# Minibinder variants against a bacterial DapH/DapD/GlmU-related protein

The target is a DapH/DapD/GlmU-related protein from bacteria.

Target sequence: MIEIGDNVRITSGVRFVTHDGGVWVLRHKYPELSDIDLFGKIRIGNNVHIGFNAIIMPGVTIGDNCIIGCGTIVTHDIPANSIVVGVPGRVIESVGEYAAKHDDD

Starting binder sequence: GLQRFKLLDLILDPRRRIVTANLVDGTSATFTDAKIVLDADGVLTVKSPQGTLRIDVDADPDDPDGYNIAEVDLKDENALKPSPDARQ

The predicted pose of the binder on its target:
């Protein structure tokens, strides 16, 4: 299940992954896990931008006022007011810091 | 009727039950009283009084720019409007 807040912009190519396909390996290596499935709810707060081709992995919560850069693979929870880039996604600065760099003063 | 558009982005407001689909051709469709479902395969479906929208998780492999193709079935063929300017 995916829960999405208000004012969430999802650009083209974004994928929400709600189950961990890697369990394929566990099912074959460990007979006692032959029926294993791992699902993770994705939660996205309010006022979030998700850039082109970003991937949101199972069980991730993205806080309010976040910018997810293009091509980012978000593997961990993201605190509110964060700018996230990369693979795996890393918070590189706060929204406040980002705003200061692009202040039209 | 059912049409296929290159999607630029979606703006989702589930608590307000509003979805805005901005298309590459510079138009947009707004869905109010919308029910939003995103399934395990990454297919997003929007159902509303204005019609339905369906988007696969993958960009169209035949699209050189890699845009997702939105399948849109609008009850009012005039529902596509030029994308609005930002508002205060």
């Amino acid at each position: 299940m995916i829960e999405i807040g208000d004012n969430v912009r999802i650009t083209s190519g974004v994928r929400f992954v709600t189950h961990d396909g890697g369990v394929w390996v566990l099912r074959h290596k460990y007979p006692e896990l032959s029926d294993i499935d791992l699902f993770g709810k994705i939660r996205i707060g309010n006022n979030v931008h998700i850039g082109f081709n970003a991937i949101i992995m199972p069980g991730v919560t993205i806080g309010d006022n976040c910018i997810i850069g293009c091509g980012t693979i978000v593997t961990h929870d993201i605190p509110a007011n964060s700018i996230v880039v990369g693979v795996p996604g890393r918070v590189i600065e706060s929204v406040g810091e980002y705003a200061a760099k692009h202040d039209d003063d | 009727g059912l049409q296929r558009f290159k999607l630029l982005d979606l703006i989702l407001d589930p608590r307000r039950r509003i979805v805005t689909a901005n298309l590459v051709d510079g138009t947009s469709a707004t869905f109010t009283d919308a029910k939003i479902v995103l399934d395990a395969d990454g297919v997003l479906t929007v159902k509303s009084p204005q019609g339905t929208l369906r988007i696969d998780v993958d960009a169209d492999p035949d699209d050189p720019d890699g845009y997702n193709i939105a399948e849109v079935d609008l009850k009012d063929e005039n529902a596509l409007k030029p994308s609005p300017d930002a508002r205060q």

All structures and binding outcomes here are computed, and however plausible they seem, none has been measured.

1. With the starting binder as the current lead, the first mutation is aspartate 13 to arginine, in the binder's first strand. Asp13 lies against the like-charged target Asp6 and hydrogen-bonds to the backbone of target Asn7. Judged against the lead, the variant's predicted hold on the target is neither firmer nor looser. Arg13 bonds to target Asn7 but no longer to its backbone, so relief from charge repulsion may be offset by losing the original bond. The lead is unchanged.

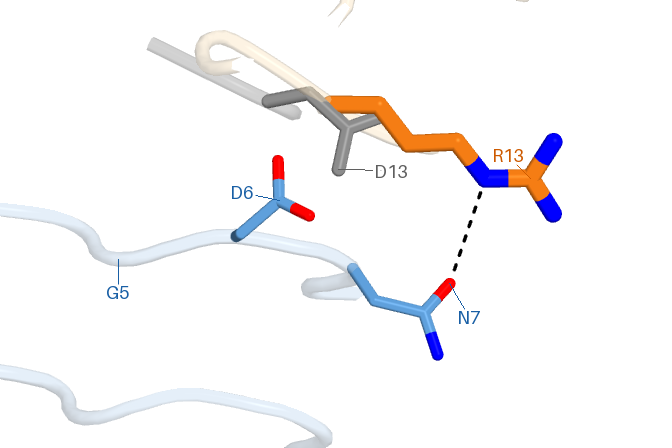
Aspartate 13 to arginine, with the old side chain in gray, the new one in orange, and target Gly5, Asp6 and Asn7 in blue. Throughout, dashed lines are the polar contacts of just the one model drawn; only those that persist from model to model count as bonds in the text.

2. Leucine 12 to asparagine alters a first-strand residue that packs against target Ile4 and Ile10 and pairs its backbone with target Asn7 and Val8. The change is computed to reduce affinity and is dropped. No reliable bound structure emerges, but a polar amide is probably a poor partner for the target's isoleucines.

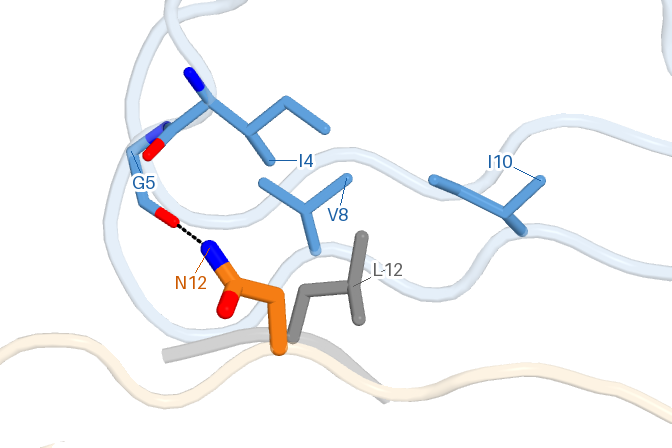
Leucine 12 to asparagine, with target Ile4, Gly5, Val8 and Ile10.

3. Proline 14 to histidine falls in the loop after the first strand, where Pro14 rests on target Ile4 and Gly5. With histidine in place, predicted binding is weaker than for the current lead, so proline stays. The variant's placement is too uncertain to read contacts from. Proline's rigid ring may help shape this loop to the target.

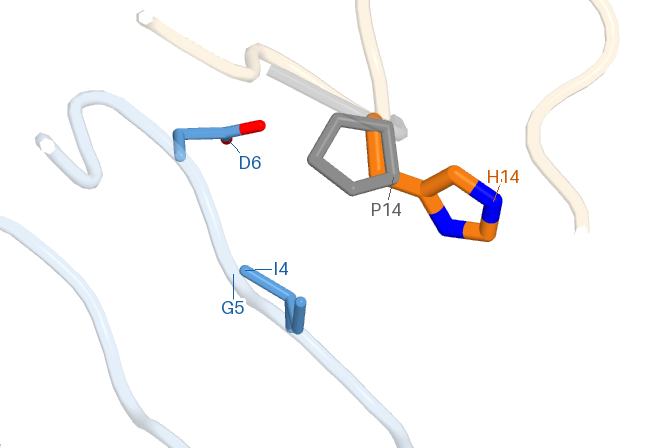
Proline 14 to histidine, with target Ile4, Gly5 and Asp6.

4. Arginine 15 to lysine is in the same loop, where binder Arg15 lies against target Asp6 and hydrogen-bonds to it through the binder backbone. The mutation is predicted to be detrimental to binding and is set aside. The complex cannot be modelled with confidence. Since both residues are positive, arginine's reach or flat guanidinium group may matter beyond its charge.

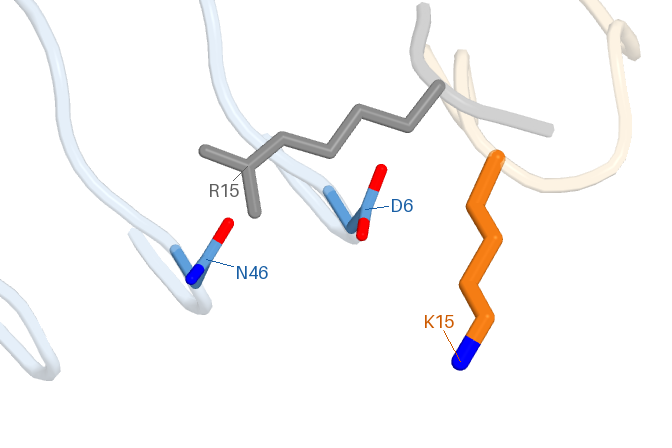
Binder arginine 15 to lysine, with target Asp6 and Asn46.

5. Aspartate 13 to asparagine returns to the carboxylate that sits beside target Asp6 and bonds to the backbone of target Asn7. This variant is expected to bind better. Asn13 keeps both contacts, which suggests that a neutral amide of similar size removes the repulsion while preserving the fit. The variant becomes the current lead.

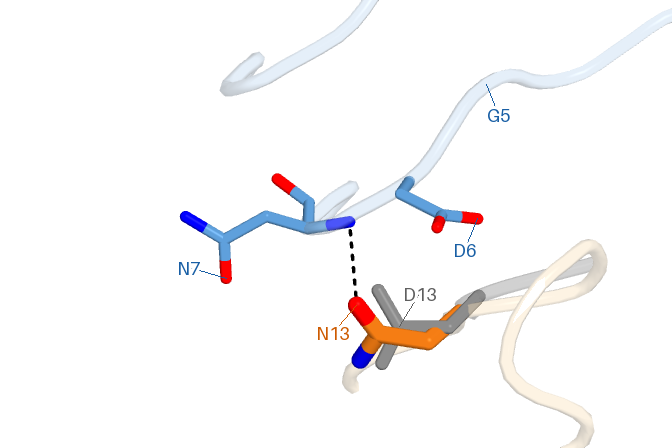
Aspartate 13 to asparagine, with target Gly5, Asp6 and Asn7.

6. Asparagine 13 to leucine replaces that amide, which touches target Asp6 and bonds to the backbone of target Asn7. In this binder, the mutation sharply reduces predicted binding. Leu13 only grazes those residues, and its side chain cannot form a hydrogen bond, a likely reason for the loss at this polar site. Asn13 stays.

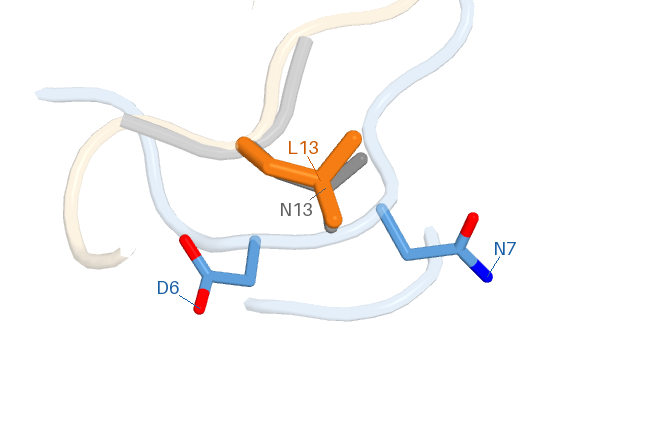
Asparagine 13 to leucine, with target Asp6 and Asn7.

7. Aspartate 58 to lysine reverses the charge of a binder loop residue that forms a salt bridge with target Arg15. The modelled hold on the target is about as firm as the current lead's. Lys58 makes little contact with that arginine, while binder Tyr67 gains packing against target Phe52. Either the bridge contributes little or the new packing may compensate. The mutation is not kept.

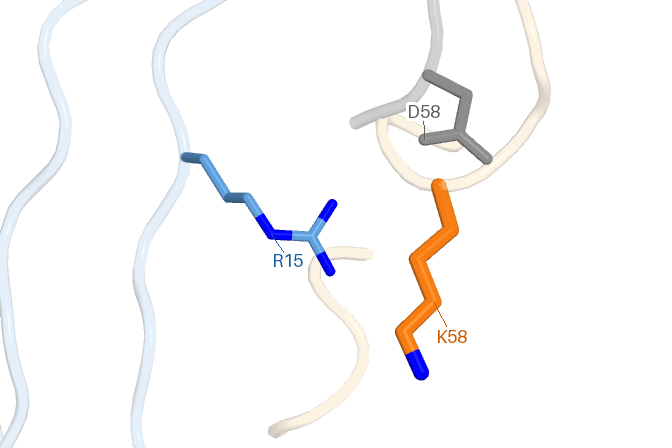
Aspartate 58 to lysine, with target Arg15.

8. Leucine 12 to phenylalanine enlarges the side chain that meets target Ile4 and Ile10. The change is computed to lower affinity, and Leu12 is retained. Phe12 keeps that packing and the backbone pairing with target Asn7 and Val8, but among other shifts, binder Asn13 comes away from target Asp6 and binder Asn68 loses a bond to target Gly13. Accommodating the ring may disturb the surrounding fit.

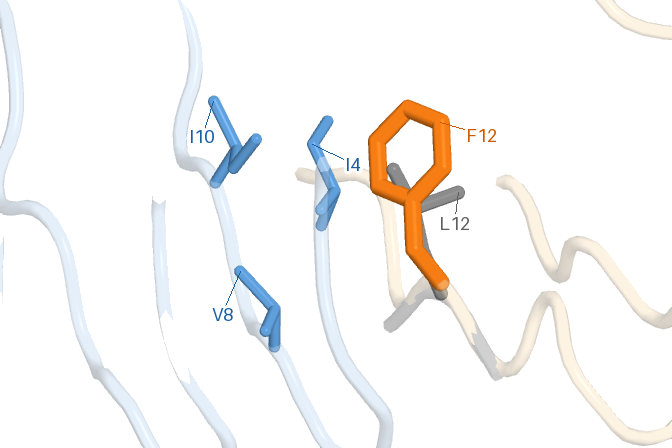
Leucine 12 to phenylalanine, with target Ile4, Val8 and Ile10.

9. Leucine 8 to proline changes a first-strand residue whose backbone pairs with that of target Ser12. With proline in place, predicted binding is far weaker than for the current lead. Pro8 scarcely reaches target Ile10, Thr11 and Ser12, and binder Asp9 and Asn13 also lose packing. Proline has no backbone amide hydrogen and fits strands poorly, so it probably disrupts the pairing. Leu8 stays.

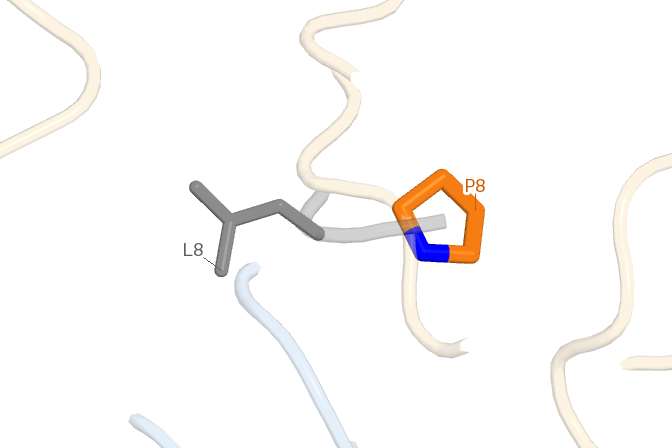
Leucine 8 to proline, with the old binder overlaid on the new pose and no target residue near enough to draw.

10. Asparagine 13 to histidine puts a ring where the amide meets target Asp6 and the backbone of target Asn7. Applied to this binder, the mutation is predicted to be neutral. His13 shifts its packing from target Asp6 to Asn7 and keeps the bond to the target backbone, which may be enough in this setting. The lead keeps Asn13.

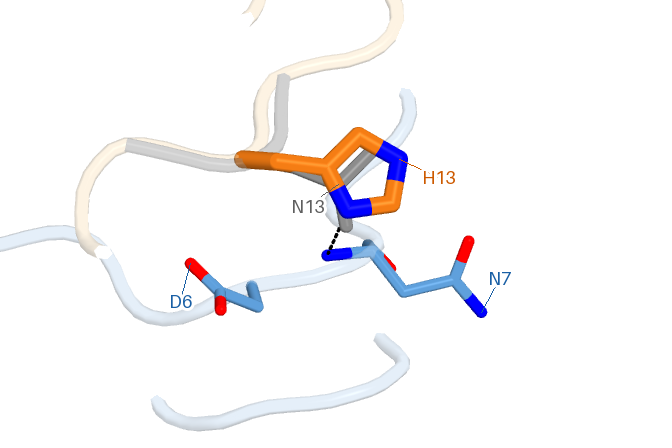
Asparagine 13 to histidine, with target Asp6 and Asn7.

11. Valine 57 to tyrosine changes a binder loop residue that rests against target Arg15. The variant is expected to bind better than the current lead. Tyr57 packs against target Ile10, Val14 and Phe16, neighbouring binder Asp58 gains hydrogen bonds to target Arg15 and Phe16, and binder Tyr67 meets target Phe52. The larger ring probably covers a hydrophobic patch beyond valine's reach. This variant, carrying Asn13 and Tyr57, becomes the lead.

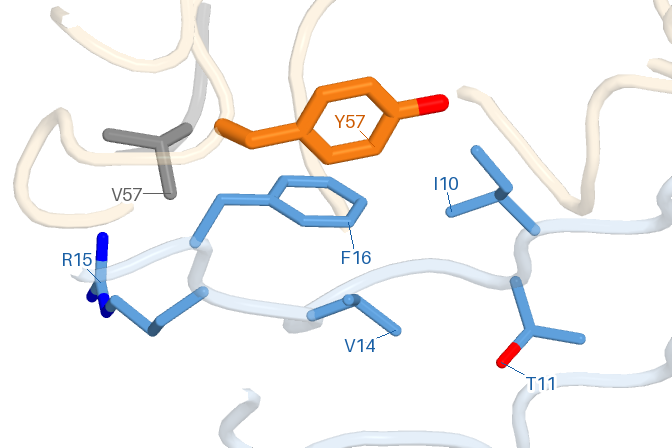
Valine 57 to tyrosine, with target Ile10, Thr11, Val14, Arg15 and Phe16.

12. Isoleucine 11 to methionine alters a first-strand side chain lying against target Arg9. In this binder, the mutation reduces computed binding and is dropped. Met11 still touches that arginine, but binder Arg16 loses a salt bridge with target Asp6, and binder Asp58 loses its bonds to target Arg15 and Phe16. The local contact does not explain the result, though branched isoleucine may steady the strand better than flexible methionine.

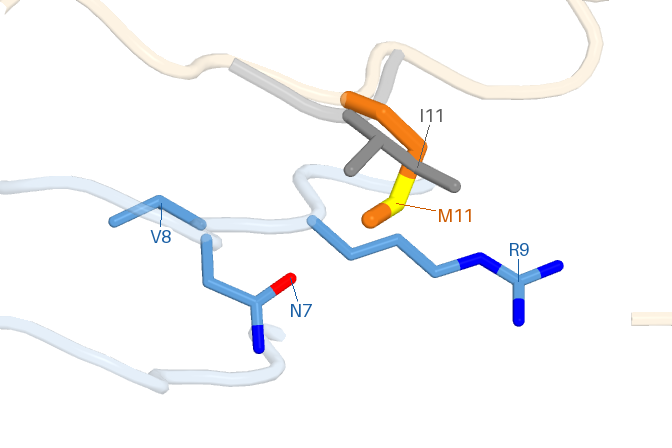
Isoleucine 11 to methionine, with target Asn7, Val8 and Arg9.

13. Asparagine 13 to histidine is now applied to the lead containing Tyr57, where Asn13 still touches target Asp6 and bonds to the backbone of target Asn7. The variant's predicted hold is looser. His13 keeps both contacts, while distant ones rearrange: binder Asp58, Tyr67 and Asn68 lose contacts with target Phe16, Phe52 and Ser12, respectively, and others form. The cause is unclear, but tolerance for histidine appears to depend on the rest of the binder. Asn13 stays.

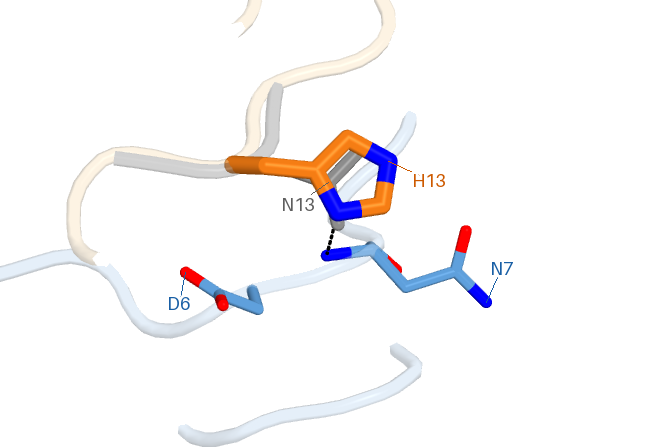
Asparagine 13 to histidine, beside target Asp6 and Asn7.

14. Asparagine 13 to arginine puts a long, positive side chain in place of the amide contacting target Asp6 and Asn7. The change is modelled as affinity-reducing and is not kept. Arg13 bonds to target Asn7 but gives up the bond to its backbone and the packing against target Asp6. Unlike in the starting binder, there is no repulsion at this position to relieve, so those losses probably go uncompensated.

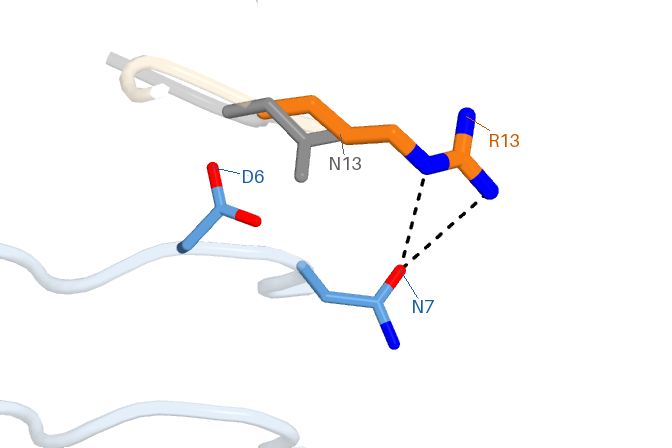
Asparagine 13 to arginine, with target Asp6 and Asn7.

15. Leucine 38 to tyrosine lies in the binder's fourth strand, where Leu38 packs against target Ile2, Ile4 and Phe16. With tyrosine in place, predicted binding is much weaker than for the current lead. Tyr38 touches target Ile2 and Phe16 but not Ile4, and binder Asn13, Arg16 and Asp58 also lose contacts. The long ring and its hydroxyl probably fit this hydrophobic cluster poorly. Leu38 is retained.

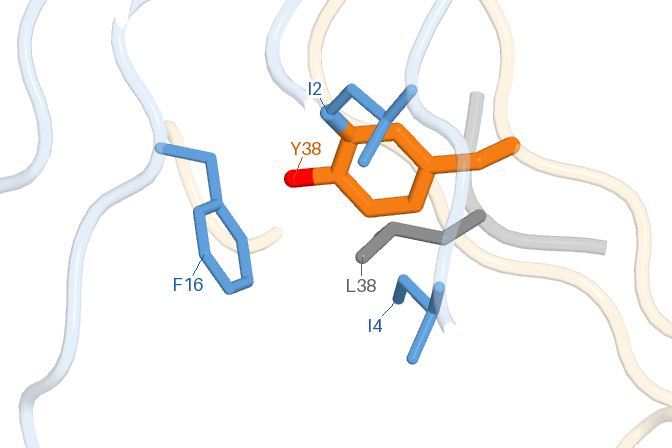
Leucine 38 to tyrosine, with target Ile2, Ile4 and Phe16.

16. Tyrosine 67 to glutamine changes a binder loop residue whose ring rests on target Phe52. The mutation is predicted to be detrimental to binding and is set aside. Gln67 hydrogen-bonds to target Arg15 instead, and binder Asn68 loses its backbone bond to target Ser12. The new polar contact seems not to repay the loss of aromatic packing.

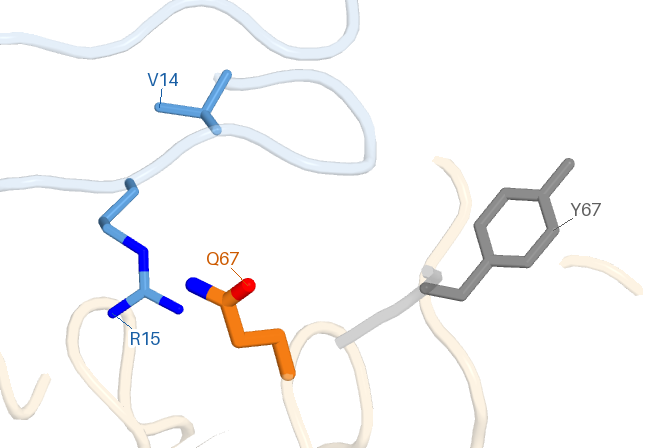
Tyrosine 67 to glutamine, with target Val14 and Arg15 and the old binder overlaid on the new pose.

17. Leucine 10 to valine shortens a first-strand residue whose backbone pairs with that of target Ile10. The variant is expected to bind better. Val10 keeps the pairing, binder Asp58 regains its salt bridge with target Arg15, and binder Asn68 adds a bond to target Ser12, although binder Leu12 leaves target Ile10 and Asp58 loses its bond to target Phe16. The benefit may be indirect, arising from valine's preference for strands. Val10 joins Asn13 and Tyr57 in the current lead.

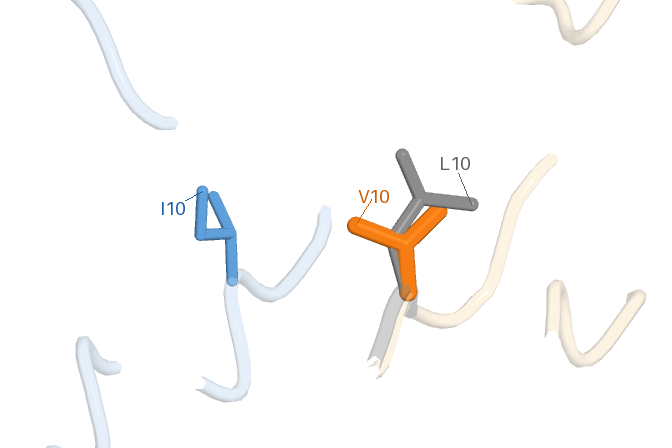
Binder leucine 10 to valine, with target Ile10.

18. Aspartate 58 to asparagine neutralizes the loop residue that holds target Arg15 by a salt bridge and a backbone hydrogen bond. In this binder, the mutation leaves computed binding about the same. Asn58 keeps the backbone bond and trades the bridge for a bond to the backbone of target Phe16. As with lysine, the result suggests that a negative charge here is dispensable. The lead is unchanged.

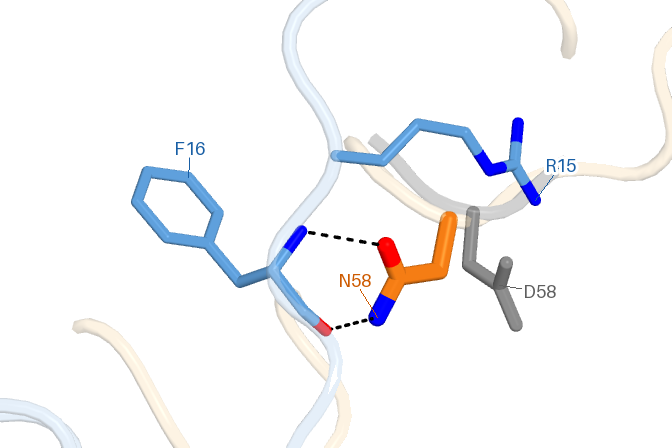
Aspartate 58 to asparagine, with target Arg15 and Phe16.

19. Alanine 40 to valine enlarges a binder loop residue whose backbone hydrogen-bonds to target Thr18. Judged against the current lead, the predicted hold is neither firmer nor looser. Val40 keeps the bond and adds packing against target Met1 and Thr18, perhaps too peripheral to matter. The mutation is not carried forward.

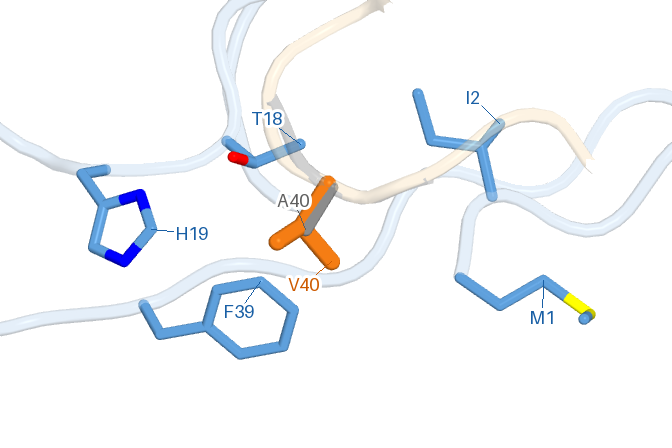
Alanine 40 to valine, with target Met1, Ile2, Thr18, His19 and Phe39.

The best design overall is variant 17, which combines leucine 10 to valine, aspartate 13 to asparagine and valine 57 to tyrosine. It is predicted to bind far better than the starting binder, and its interface is modelled with confidence.

Final binder sequence: GLQRFKLLDVILNPRRRIVTANLVDGTSATFTDAKIVLDADGVLTVKSPQGTLRIDYDADPDDPDGYNIAEVDLKDENALKPSPDARQ

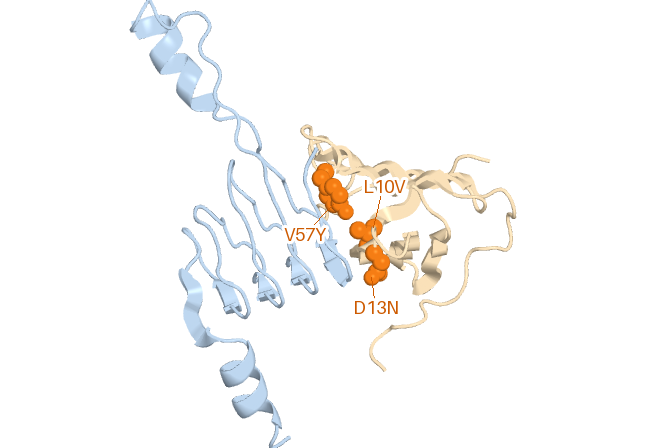
The whole final complex, with the target in pale blue, the binder in pale orange and the side chains that differ from the start as orange spheres.

Against this target, the predictions favor a binder whose first strand pairs, through the backbone of positions 8, 10 and 12, with the target segment from Asn7 to Ser12. Branched, strand-forming residues suit it, with valine preferred to leucine at 10 and isoleucine to methionine at 11. At binder position 13, they favor a small, neutral, polar side chain that can sit beside target Asp6 and bond to the backbone of target Asn7. Asparagine does best, with histidine matching it only before Tyr57 is present. The following binder loop does better keeping Pro14 and Arg15, although the structural reasons are uncertain.

The predictions also favor hydrophobic side chains sized to their sites: leucines at binder positions 12 and 38 near target Ile4, Tyr57 across target Ile10, Val14 and Phe16, and Tyr67 against target Phe52. The charge at binder position 58 and a little extra bulk at 40 make little difference. The mutations most worth avoiding, by predicted binding, are proline at binder position 8, leucine at 13 and tyrosine at 38, and neither a polar amide nor an aromatic ring is favored at 12.